# Antibody mutations against a lamiid NB-ARC domain-containing protein

Target sequence: MSVLGLLENLEVLKLKEKAFMGKYWEAQDGGFRHLEVLHIGRTDLVSWYALGHHFPRLRRLELKNCEELQDIPSGLADIPTLRLLDLHRTKLAATSAKRIEAKKKQQKDPNAAKFKLSIFPPSE

Starting Fv, numbered sequentially along each chain: VH: QVQLQQSGGGSVKPGGSLKLSCSASGFTIQRYVMSWVRQTPEKRLEWVASMYFRGKANYPDTVKGRFTISRDTVKNIVYLQMSSLRSEDTAMYYCVRERSDLLYWGQGTTVTVSS VL: DVLLTQTPLSLPVSLGEQASISCRSSQSLVRSSGNTYLEWYLQKPGQSPKLLIYKASNRFSGVPDRFSGSGSGTDFTLKISRVEAEDLGIYYCFQSATILYTFGGGTKLEIK

The predicted pose of the binder on its target:
């Protein structure tokens, strides 16, 4: 995973089942400078460390069947371009995703009004 | 290099409390999963707590509600607060750094719970 | 919870003899990635446990090639081809396929 963060021109990254990282991911400084869409599906991921500057152009984060992912990095709320956070069958991270939405809505950035959080199935 | 220096053990009566400390050097604790593993007098190993990168904690049912893992990211210290201690909590407690595997273990701290 | 059952609990051997230790899991330790989260640890007297094998069959750096791990799914084996005095201690299997980590009960490798 950390090697992929150093591919400066990567704009779309999909991480599925056997194409995979381990249980822990630390985003690297200077990586993913152009990444706009990150899709993580059917992974072993449990804990993920990242700051907003690790994904400076991220527009969409899609998490599918990440059943053991404990939470989503709170620093993603600081990404000005982030417009979609979509959690499908990623229950344990739902609370952190809601905190990101709340933090986004408190910002006076016009793009913050365009932010959408989608969680399926709905959290309690 | 990487070091985990533990302190805070001792003897306590049932129902008592203790707080264990694990001082880390050579790395930043919030960049790793920090765990506590105990070894009973019968040499059984039991995981009792983990703290993930962002500070979320997880526990087995045997200690949930009685044990709390916490950290001080300025001092680079991991703690285990133990309350409502029972005789079966008597063990050597290890602080463990995890990234992929349980590679770095502290020296261990003995906790004895007896009448 | 995932139960790991180790056999035997005690394994007396002569130096130079082969040793074999079994670990059986109550459920599969294979995740959707194909990774098998089964590890083997050795605890020598007076020391903390040390990693020998990760992901069922991979020797950790510096571990002698007389150690080998095998198995998949629920049944796992650690073999030592020629036991040396430094190999004596307690061996544990460990699973982290779930967020509720569990250890096997341990196998004490000792001199006959």
């Amino acid at each position: 995973m950390s090697v992929l963060g150093l591919l400066e021109n990567l704009e779309v990254l999909k991480l599925k089942e056997k194409a995979f990282m381990g249980k822990y991911w630390e985003a690297q400084d200077g990586g993913f400078r152009h990444l706009e869409v990150l899709h993580i599906g059917r992974t072993d991921l449990v804990s993920w460390y990242a700051l907003g500057h690790h994904f400076p152009r991220l527009r969409r984060l899609e998490l599918k069947n990440c059943e053991e992912l404990q939470d989503i990095p709170s620093g993603l709320a600081d990404i000005p371009t982030l417009r979609l956070l979509d959690l499908h069958r990623t229950k344990l991270a739902a609370t952190s995703a809601k905190r990101i939405e709340a933090k986004k809505k408190q910002q006076k950035d016009p793009n913050a009004a365009k932010f959408k959080l989608s969680i399926f199935p709905p959290s309690e | 290099q990487v070091q985990l220096q533990q302190s805070g053990g001792g003897s306590v009566k049932p129902g008592g409390s203790l707080k264990l400390s694990c001082s880390a050097s050579g790395f930043t604790i919030q960049r790793y999963v920090m765990s506590w593993v105990r070894q009973t007098p019968e040499k059984r190993l039991e995981w009792v707590a983990s703290m993930y990168f962002r500070g979320k904690a997880n526990y087995p049912d045997t200690v949930k509600g009685r044990f709390t893992i916490s950290r001080d990211t300025v001092k680079n210290i991991v703690y285990l607060q133990m309350s409502s201690l029972r005789s079966e909590d008597t063990a050597m407690y290890y602080c463990v750094r995890e990234r992929s595997d349980l590679l770095y273990w502290g020296q261990g701290t003995t906790v004895t719970v007896s009448s | 919870d995932v139960l790991l059952t180790q056999t035997p609990l005690s394994l007396p051997v002569s130096l130079g003899e082969q040793a074999s230790i079994s670990c059986r899991s109550s459920q599969s330790l294979v995740r959707s990635s194909g990774n098998t989260y089964l590890e083997w640890y050795l605890q020598k007297p007076g020391q903390s446990p040390k990693l020998l094998i990760y992901k069922a069959s991979n020797r950790f750096s510096g571990v002698p090639d007389r150690f080998s791990g095998s198995g998949s799914g629920t049944d796992f084996t650690l073999k030592i081809s020629r036991v040396e005095a430094e190999d004596l201690g307690i061996y544990y299997c460990f699973q982290s396929a779930t967020i509720l980590y569990t250890f096997g009960g341990g196998t004490k490798l000792e001199i006959k």

All structures and binding outcomes here are computer predictions, not measurements.

## VL S32G and S33I

How is binding expected to change with VL S32G and S33I? It is likely impaired, so the starting Fv remains the working design.

In CDR-L1, Ser32 hydrogen-bonds to the target's Arg42 backbone and Ser33 to its Asp44. Gly32 bonds to Asp44 through its backbone instead, while Ile33 only grazes it. A bulky hydrophobic group may sit poorly beside this carboxylate.

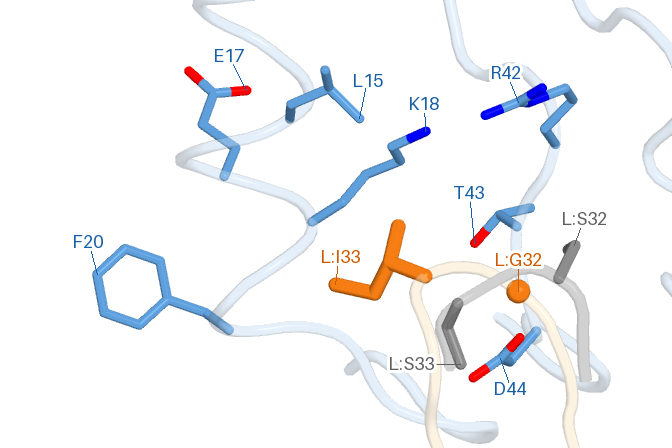
VL S32G and S33I near target Arg42 and Asp44, with old side chains gray, new ones orange and target residues blue. Here and below, any dashes link polar atoms that lie close in one sampled model; a bond that most other predictions lack is treated as absent in the text.

## VH S100V and VL N35T

Is binding impaired by VH S100V and VL N35T? No, it is predicted to be about the same, and neither is kept.

VH position 100 only brushes target Tyr24 either way. VL Thr35 loses the asparagine's hydrogen bond to target Asp44, but the backbones of VL Ser32 and Ser33 now bond to that aspartate, which may compensate.

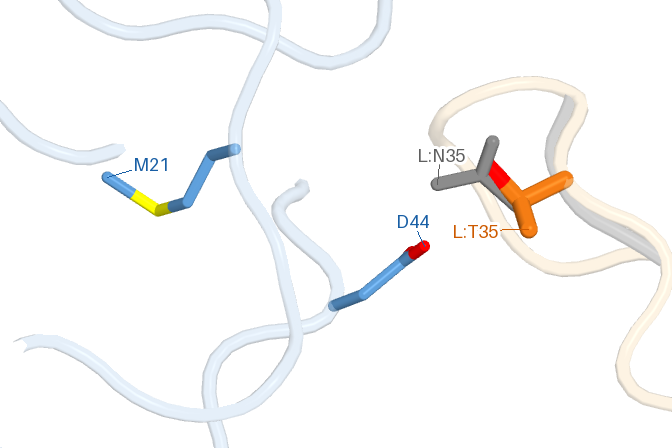
VL N35T near target Met21 and Asp44.

## VH K56T and VL R31H

Would VH K56T and VL R31H hurt how the antibody sticks? Yes, they are predicted to hurt badly, and both are dropped.

VH Lys56 hydrogen-bonds to the target backbone at Gln70 and Leu92, and VL Arg31 forms a salt bridge with target Glu68. Shorter, largely uncharged replacements may not reach these partners, but no reliable bound structure emerges to check.

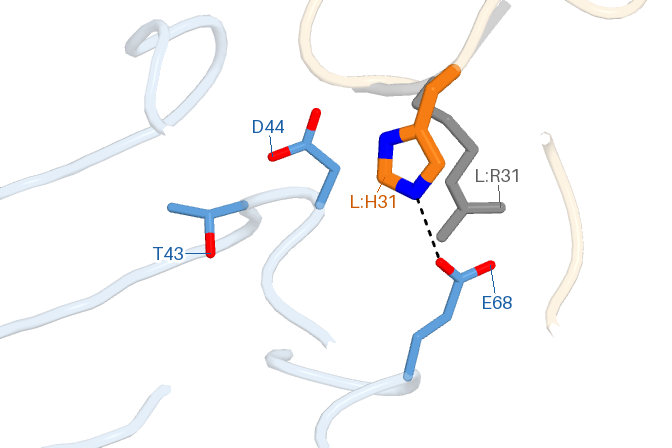
VL R31H near target Asp44 and Glu68.

## VH R31E and Y52R

Is the antibody improved by VH R31E and Y52R? It appears not; predicted binding worsens sharply, and the working design stands.

VH Arg31 pairs with target Glu26 and bonds to Tyr49, while VH Tyr52 rests on target Val46, Ser47 and Gln70. The mutant cannot be placed with confidence. Glu31 would plausibly repel Glu26, though losing the aromatic ring may also contribute.

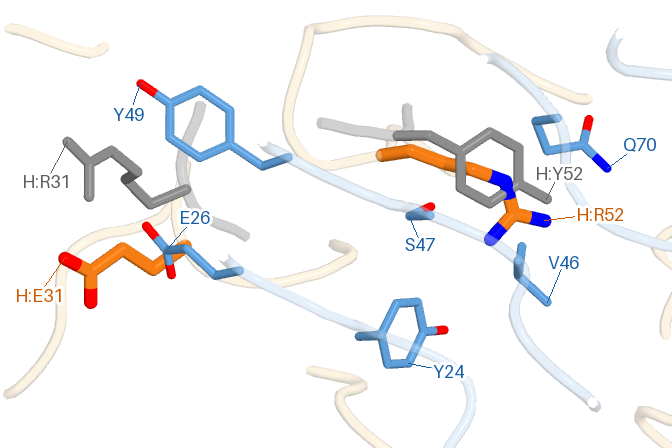
VH R31E and Y52R near target Glu26, Val46, Tyr49 and Gln70.

## VH R54E and VL S33A

Are VH R54E and VL S33A favourable or unfavourable for binding? Favourable, by prediction, and both enter the working design.

In CDR-H2, Arg54 forms a salt bridge with target Asp71. Glu54 gives this up but still lies against Asp71 and Pro73, and hydrogen-bonds to both the side chain and backbone of Ser74, in a target helix. That spot may prefer an acceptor. VL Ala33 replaces the serine's bond to target Asp44 with a backbone bond, and VL Ser32 also turns its bonding to Asp44. Either mutation could account for the gain.

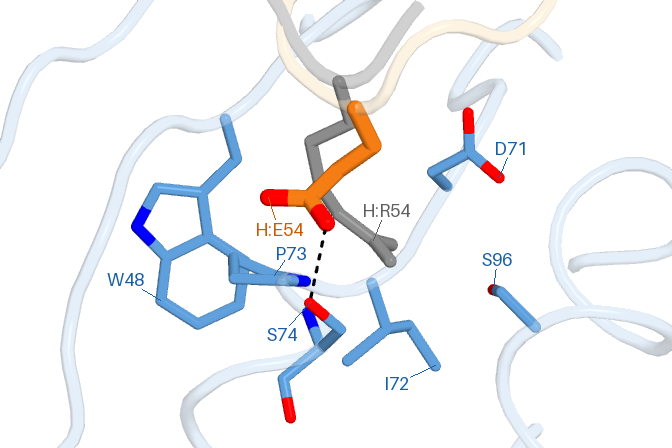
VH R54E near target Asp71, Pro73 and Ser74.

## VH R31K and Y52M

Are VH R31K and Y52M likely to harm binding? Yes, likely harmful, so neither is retained.

Lys31 preserves the salt bridge to target Glu26 and the contact with Tyr49, but no longer packs against Glu26. Met52 reaches target Ser47 and Gln70 yet misses Val46, and VL Ile99 loses target Glu68. The slimmer side chains may cover this surface less well.

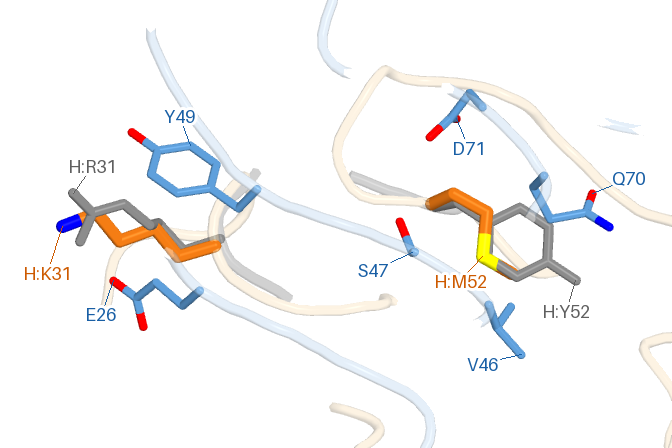
VH R31K and Y52M near target Glu26, Val46, Ser47 and Tyr49.

## VH Y52R and S100H

What is the expected effect of VH Y52R and S100H? Binding is likely weaker than in the working design, which stays unchanged.

His100, like the serine, hardly meets target Tyr24. Arg52 keeps target Val46 and Gln70 but leaves Ser47, and neighbouring VH Phe53 loses its Tyr24 packing and its backbone bond to Ser47. The Tyr52 ring may help seat CDR-H2 against the target's strands.

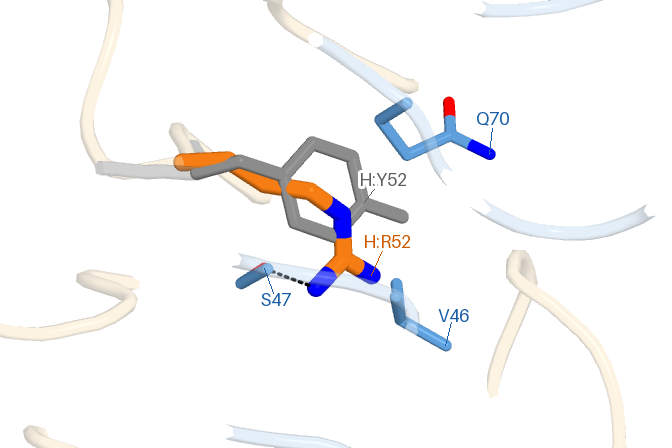
VH Y52R near target Val46, Ser47 and Gln70.

## VH E98F and VL N35Y

Is binding impaired by VH E98F and VL N35Y? Yes, according to the prediction, and both are discarded.

Glu98 in CDR-H3 makes a salt bridge with target Lys23 and a hydrogen bond to Tyr24; phenylalanine keeps only the packing on Tyr24. VL Tyr35 trades a bond to target Asp44 for contact with Met21. Nonpolar contact seems a poor substitute for these polar pairings.

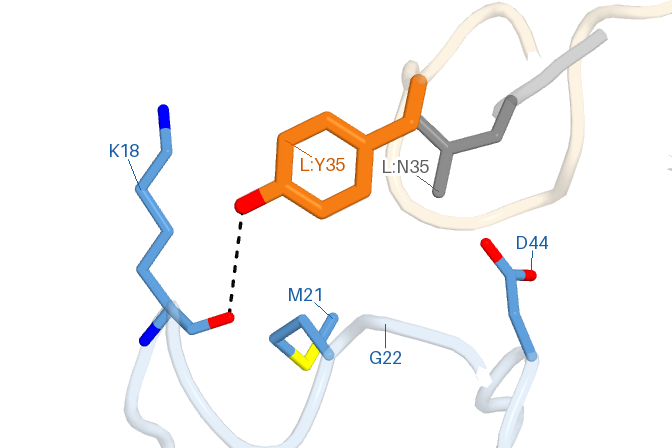
VL N35Y near target Met21 and Asp44.

## VH R99K and VL I99Y

Would VH R99K and VL I99Y hurt the antibody's hold? No, they should help, and the working design takes both.

VH Lys99 keeps the arginine's salt bridge to target Glu26 and also packs against it. In CDR-L3, Ile99 touches target Val46 and Glu68, whereas Tyr99 reaches Leu92 and bonds to Glu68 through its backbone. VH Asn58 gains a bond to target Gln70, and VH Glu54 a backbone bond to Asp71, though some packing is lost elsewhere. The ring's longer reach may help, but its share cannot be separated from the lysine's.

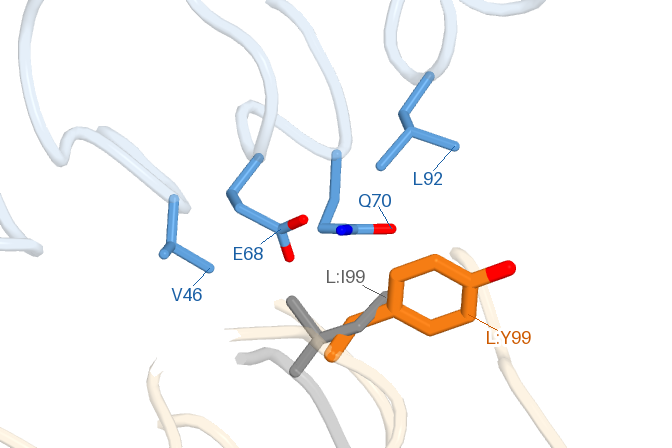
VL I99Y near target Val46, Glu68 and Leu92.

## VH E54D and VL Y99W

Is the antibody improved by VH E54D and VL Y99W? It appears not; modelled binding falls steeply, so both are rejected.

The shorter Asp54 loses the bonds to target Ser74 and sits close to the like-charged Asp71. VL Trp99 holds neither target Glu68 nor Leu92, and the antibody shifts position, taking VH Tyr52 off Val46 and Gln70. Both sites may be sensitive to side-chain size.

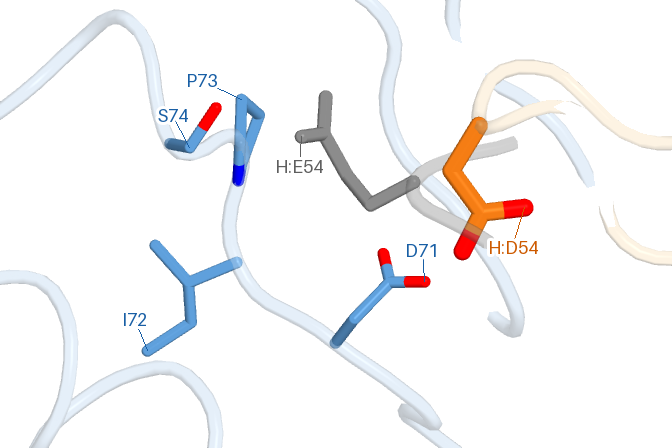
VH E54D near target Asp71, Pro73 and Ser74.

## VH K56R and E98D

Are VH K56R and E98D favourable or unfavourable? The prediction is unfavourable, and neither is carried forward.

Arg56 keeps the lysine's links to target Gln70 and Leu92 and adds contact with Asp71, but VH Glu54 loses its backbone bond there. Asp98 retains its charge yet appears too short to bond to target Lys23 or Tyr24.

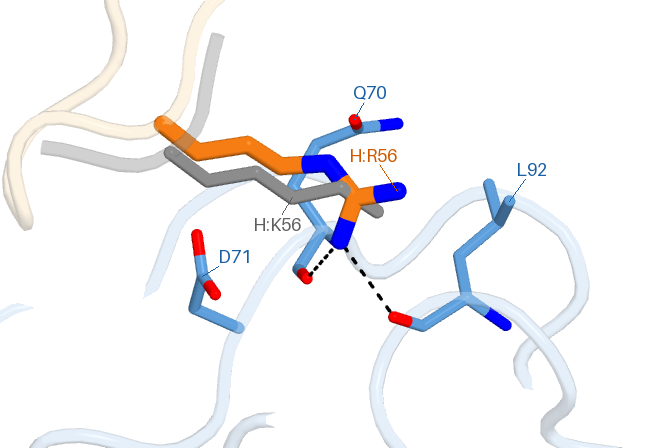
VH K56R near target Gln70, Asp71 and Leu92.

## VH D101G and VL R31G

Are VH D101G and VL R31G likely to be harmful? No, likely neutral, and the working design is left as it is.

VH Asp101 has little target contact to lose. VL Gly31 gives up the arginine's packing on target Asp44 and Glu68, and VH Glu98 loses its salt bridge to Lys23. New contacts from VL Ala33 to target Thr43 and VL Tyr99 to Gln70 may offset this.

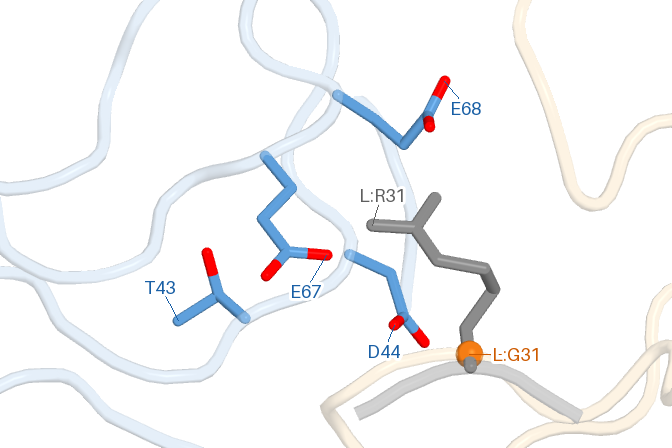
VL R31G near target Asp44 and Glu68.

## VH R31F and G55V

How is binding expected to respond to VH R31F and G55V? It is likely much weaker, and both are set aside.

No dependable complex is predicted. Phenylalanine cannot reproduce Arg31's salt bridge to target Glu26 or its hydrogen bond to Tyr49. Gly55 scarcely touches target Asp71, but a side chain there could distort CDR-H2.

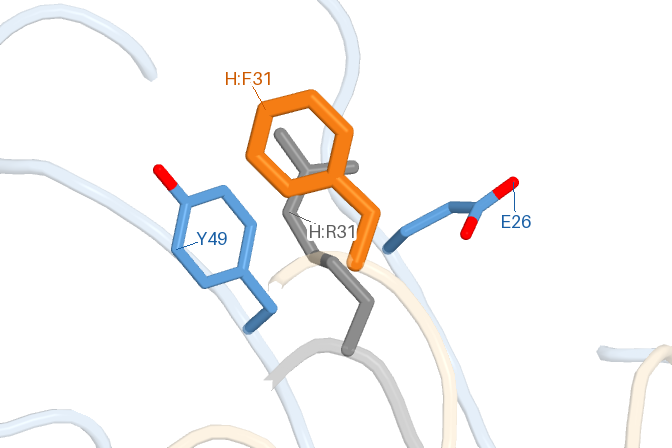
VH R31F near target Glu26 and Tyr49.

## VH N58E and VL Y99L

Is binding impaired by VH N58E and VL Y99L? Yes, severely in the prediction, so the working design holds.

VH Glu58 loses the asparagine's bond to target Gln70 and brings negative charge toward an already acidic region. VL Leu99 settles on target Val46, giving up Leu92 and the backbone bond to Glu68. Together they seem to undo much of what came with Tyr99.

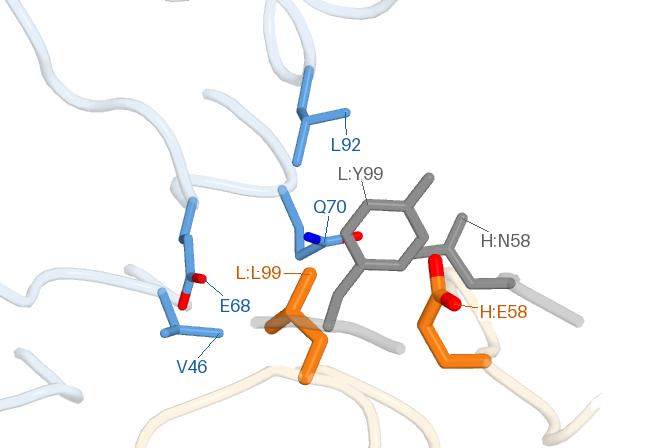
VH N58E and VL Y99L near target Val46, Glu68, Gln70 and Leu92.

## VH K56R and VL R31K

Would VH K56R and VL R31K hurt binding? Yes, they are predicted to, and neither is adopted.

VL Lys31 trades packing on target Asp44 and Glu68 for a salt bridge to Glu68, while VH Lys99 loses its bridge to Glu26. VH Arg56 again adds contact with target Asp71 as VH Glu54 loses its backbone bond there. The repeat suggests that arginine disturbs this corner, although it is never tested alone.

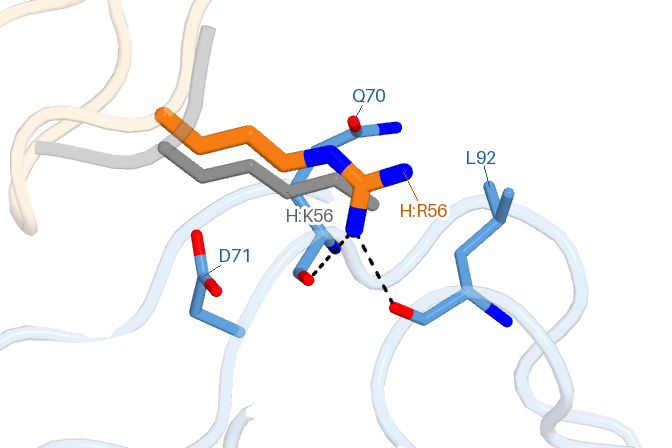
VH K56R beside target Gln70, Asp71 and Leu92.

## VH F53Y and G55Y

Is the antibody improved by VH F53Y and G55Y? It appears not; computed binding is far worse, and both are dropped.

Phe53 nestles among target Tyr24, Ser47, Trp48 and Tyr49, whereas Tyr53 keeps only Tyr49. Tyr55 finds no lasting partner. The added hydroxyl may not fit this aromatic patch, or replacing glycine may reshape the loop.

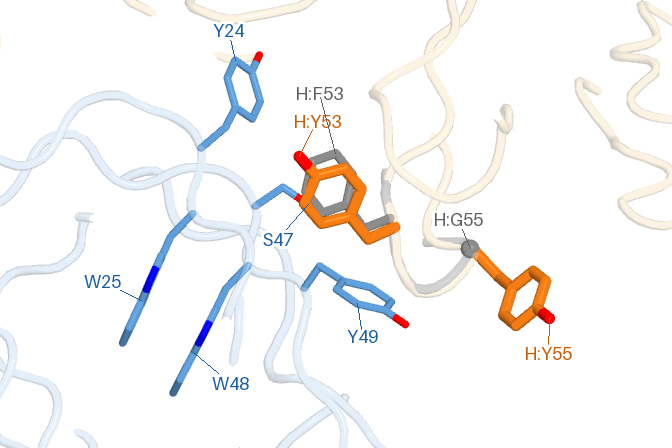
VH F53Y and G55Y near target Tyr24, Ser47, Trp48 and Tyr49.

## The resulting antibody

The best design carries VH R54E and R99K with VL S33A and I99Y. It is predicted to bind far better than the starting Fv, with moderate confidence in the modelled interface.

Its sequence: VH: QVQLQQSGGGSVKPGGSLKLSCSASGFTIQRYVMSWVRQTPEKRLEWVASMYFEGKANYPDTVKGRFTISRDTVKNIVYLQMSSLRSEDTAMYYCVREKSDLLYWGQGTTVTVSS VL: DVLLTQTPLSLPVSLGEQASISCRSSQSLVRSAGNTYLEWYLQKPGQSPKLLIYKASNRFSGVPDRFSGSGSGTDFTLKISRVEAEDLGIYYCFQSATYLYTFGGGTKLEIK

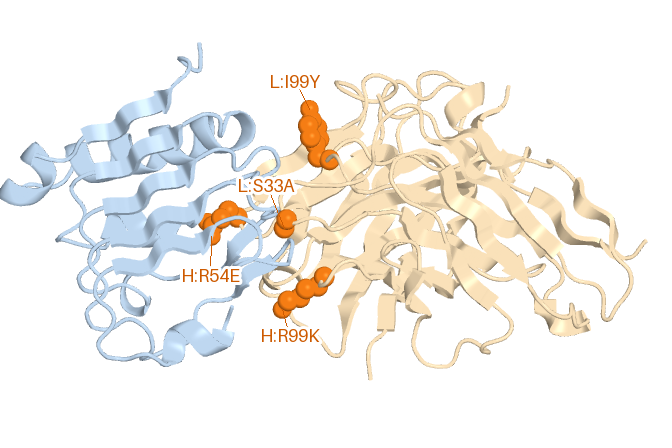
The whole final complex, with the target pale blue, the antibody pale orange and side chains that differ from the start as orange spheres.

## What does this target want from a binder?

On the target's strands, the predictions favour VH Phe53 among Tyr24, Trp48 and Tyr49, with VH Tyr52 against Val46 and Gln70. Target Glu26 suits positive partners, VH Arg31 and Lys99, while VH Glu98 has the length to reach Lys23 and Tyr24.

From Glu68 to Ser74 and at Leu92, the target favours precise reach: glutamate at VH 54, lysine at VH 56, asparagine at VH 58 and tyrosine at VL 99. Target Asp44 suits hydrogen-bond donors, supplied by VL Asn35, Tyr37 and the CDR-L1 backbone, with a small residue at VL 33. VL 31 and VH 100 and 101 look more tolerant.

The predictions argue against removing the positive charge at VH 31, shortening the glutamates at VH 54 and 98, replacing VH Gly55 or adding bulk at VL 33. Even conservative swaps deserve caution. Because every mutation comes paired with another, these preferences for single positions remain inferences.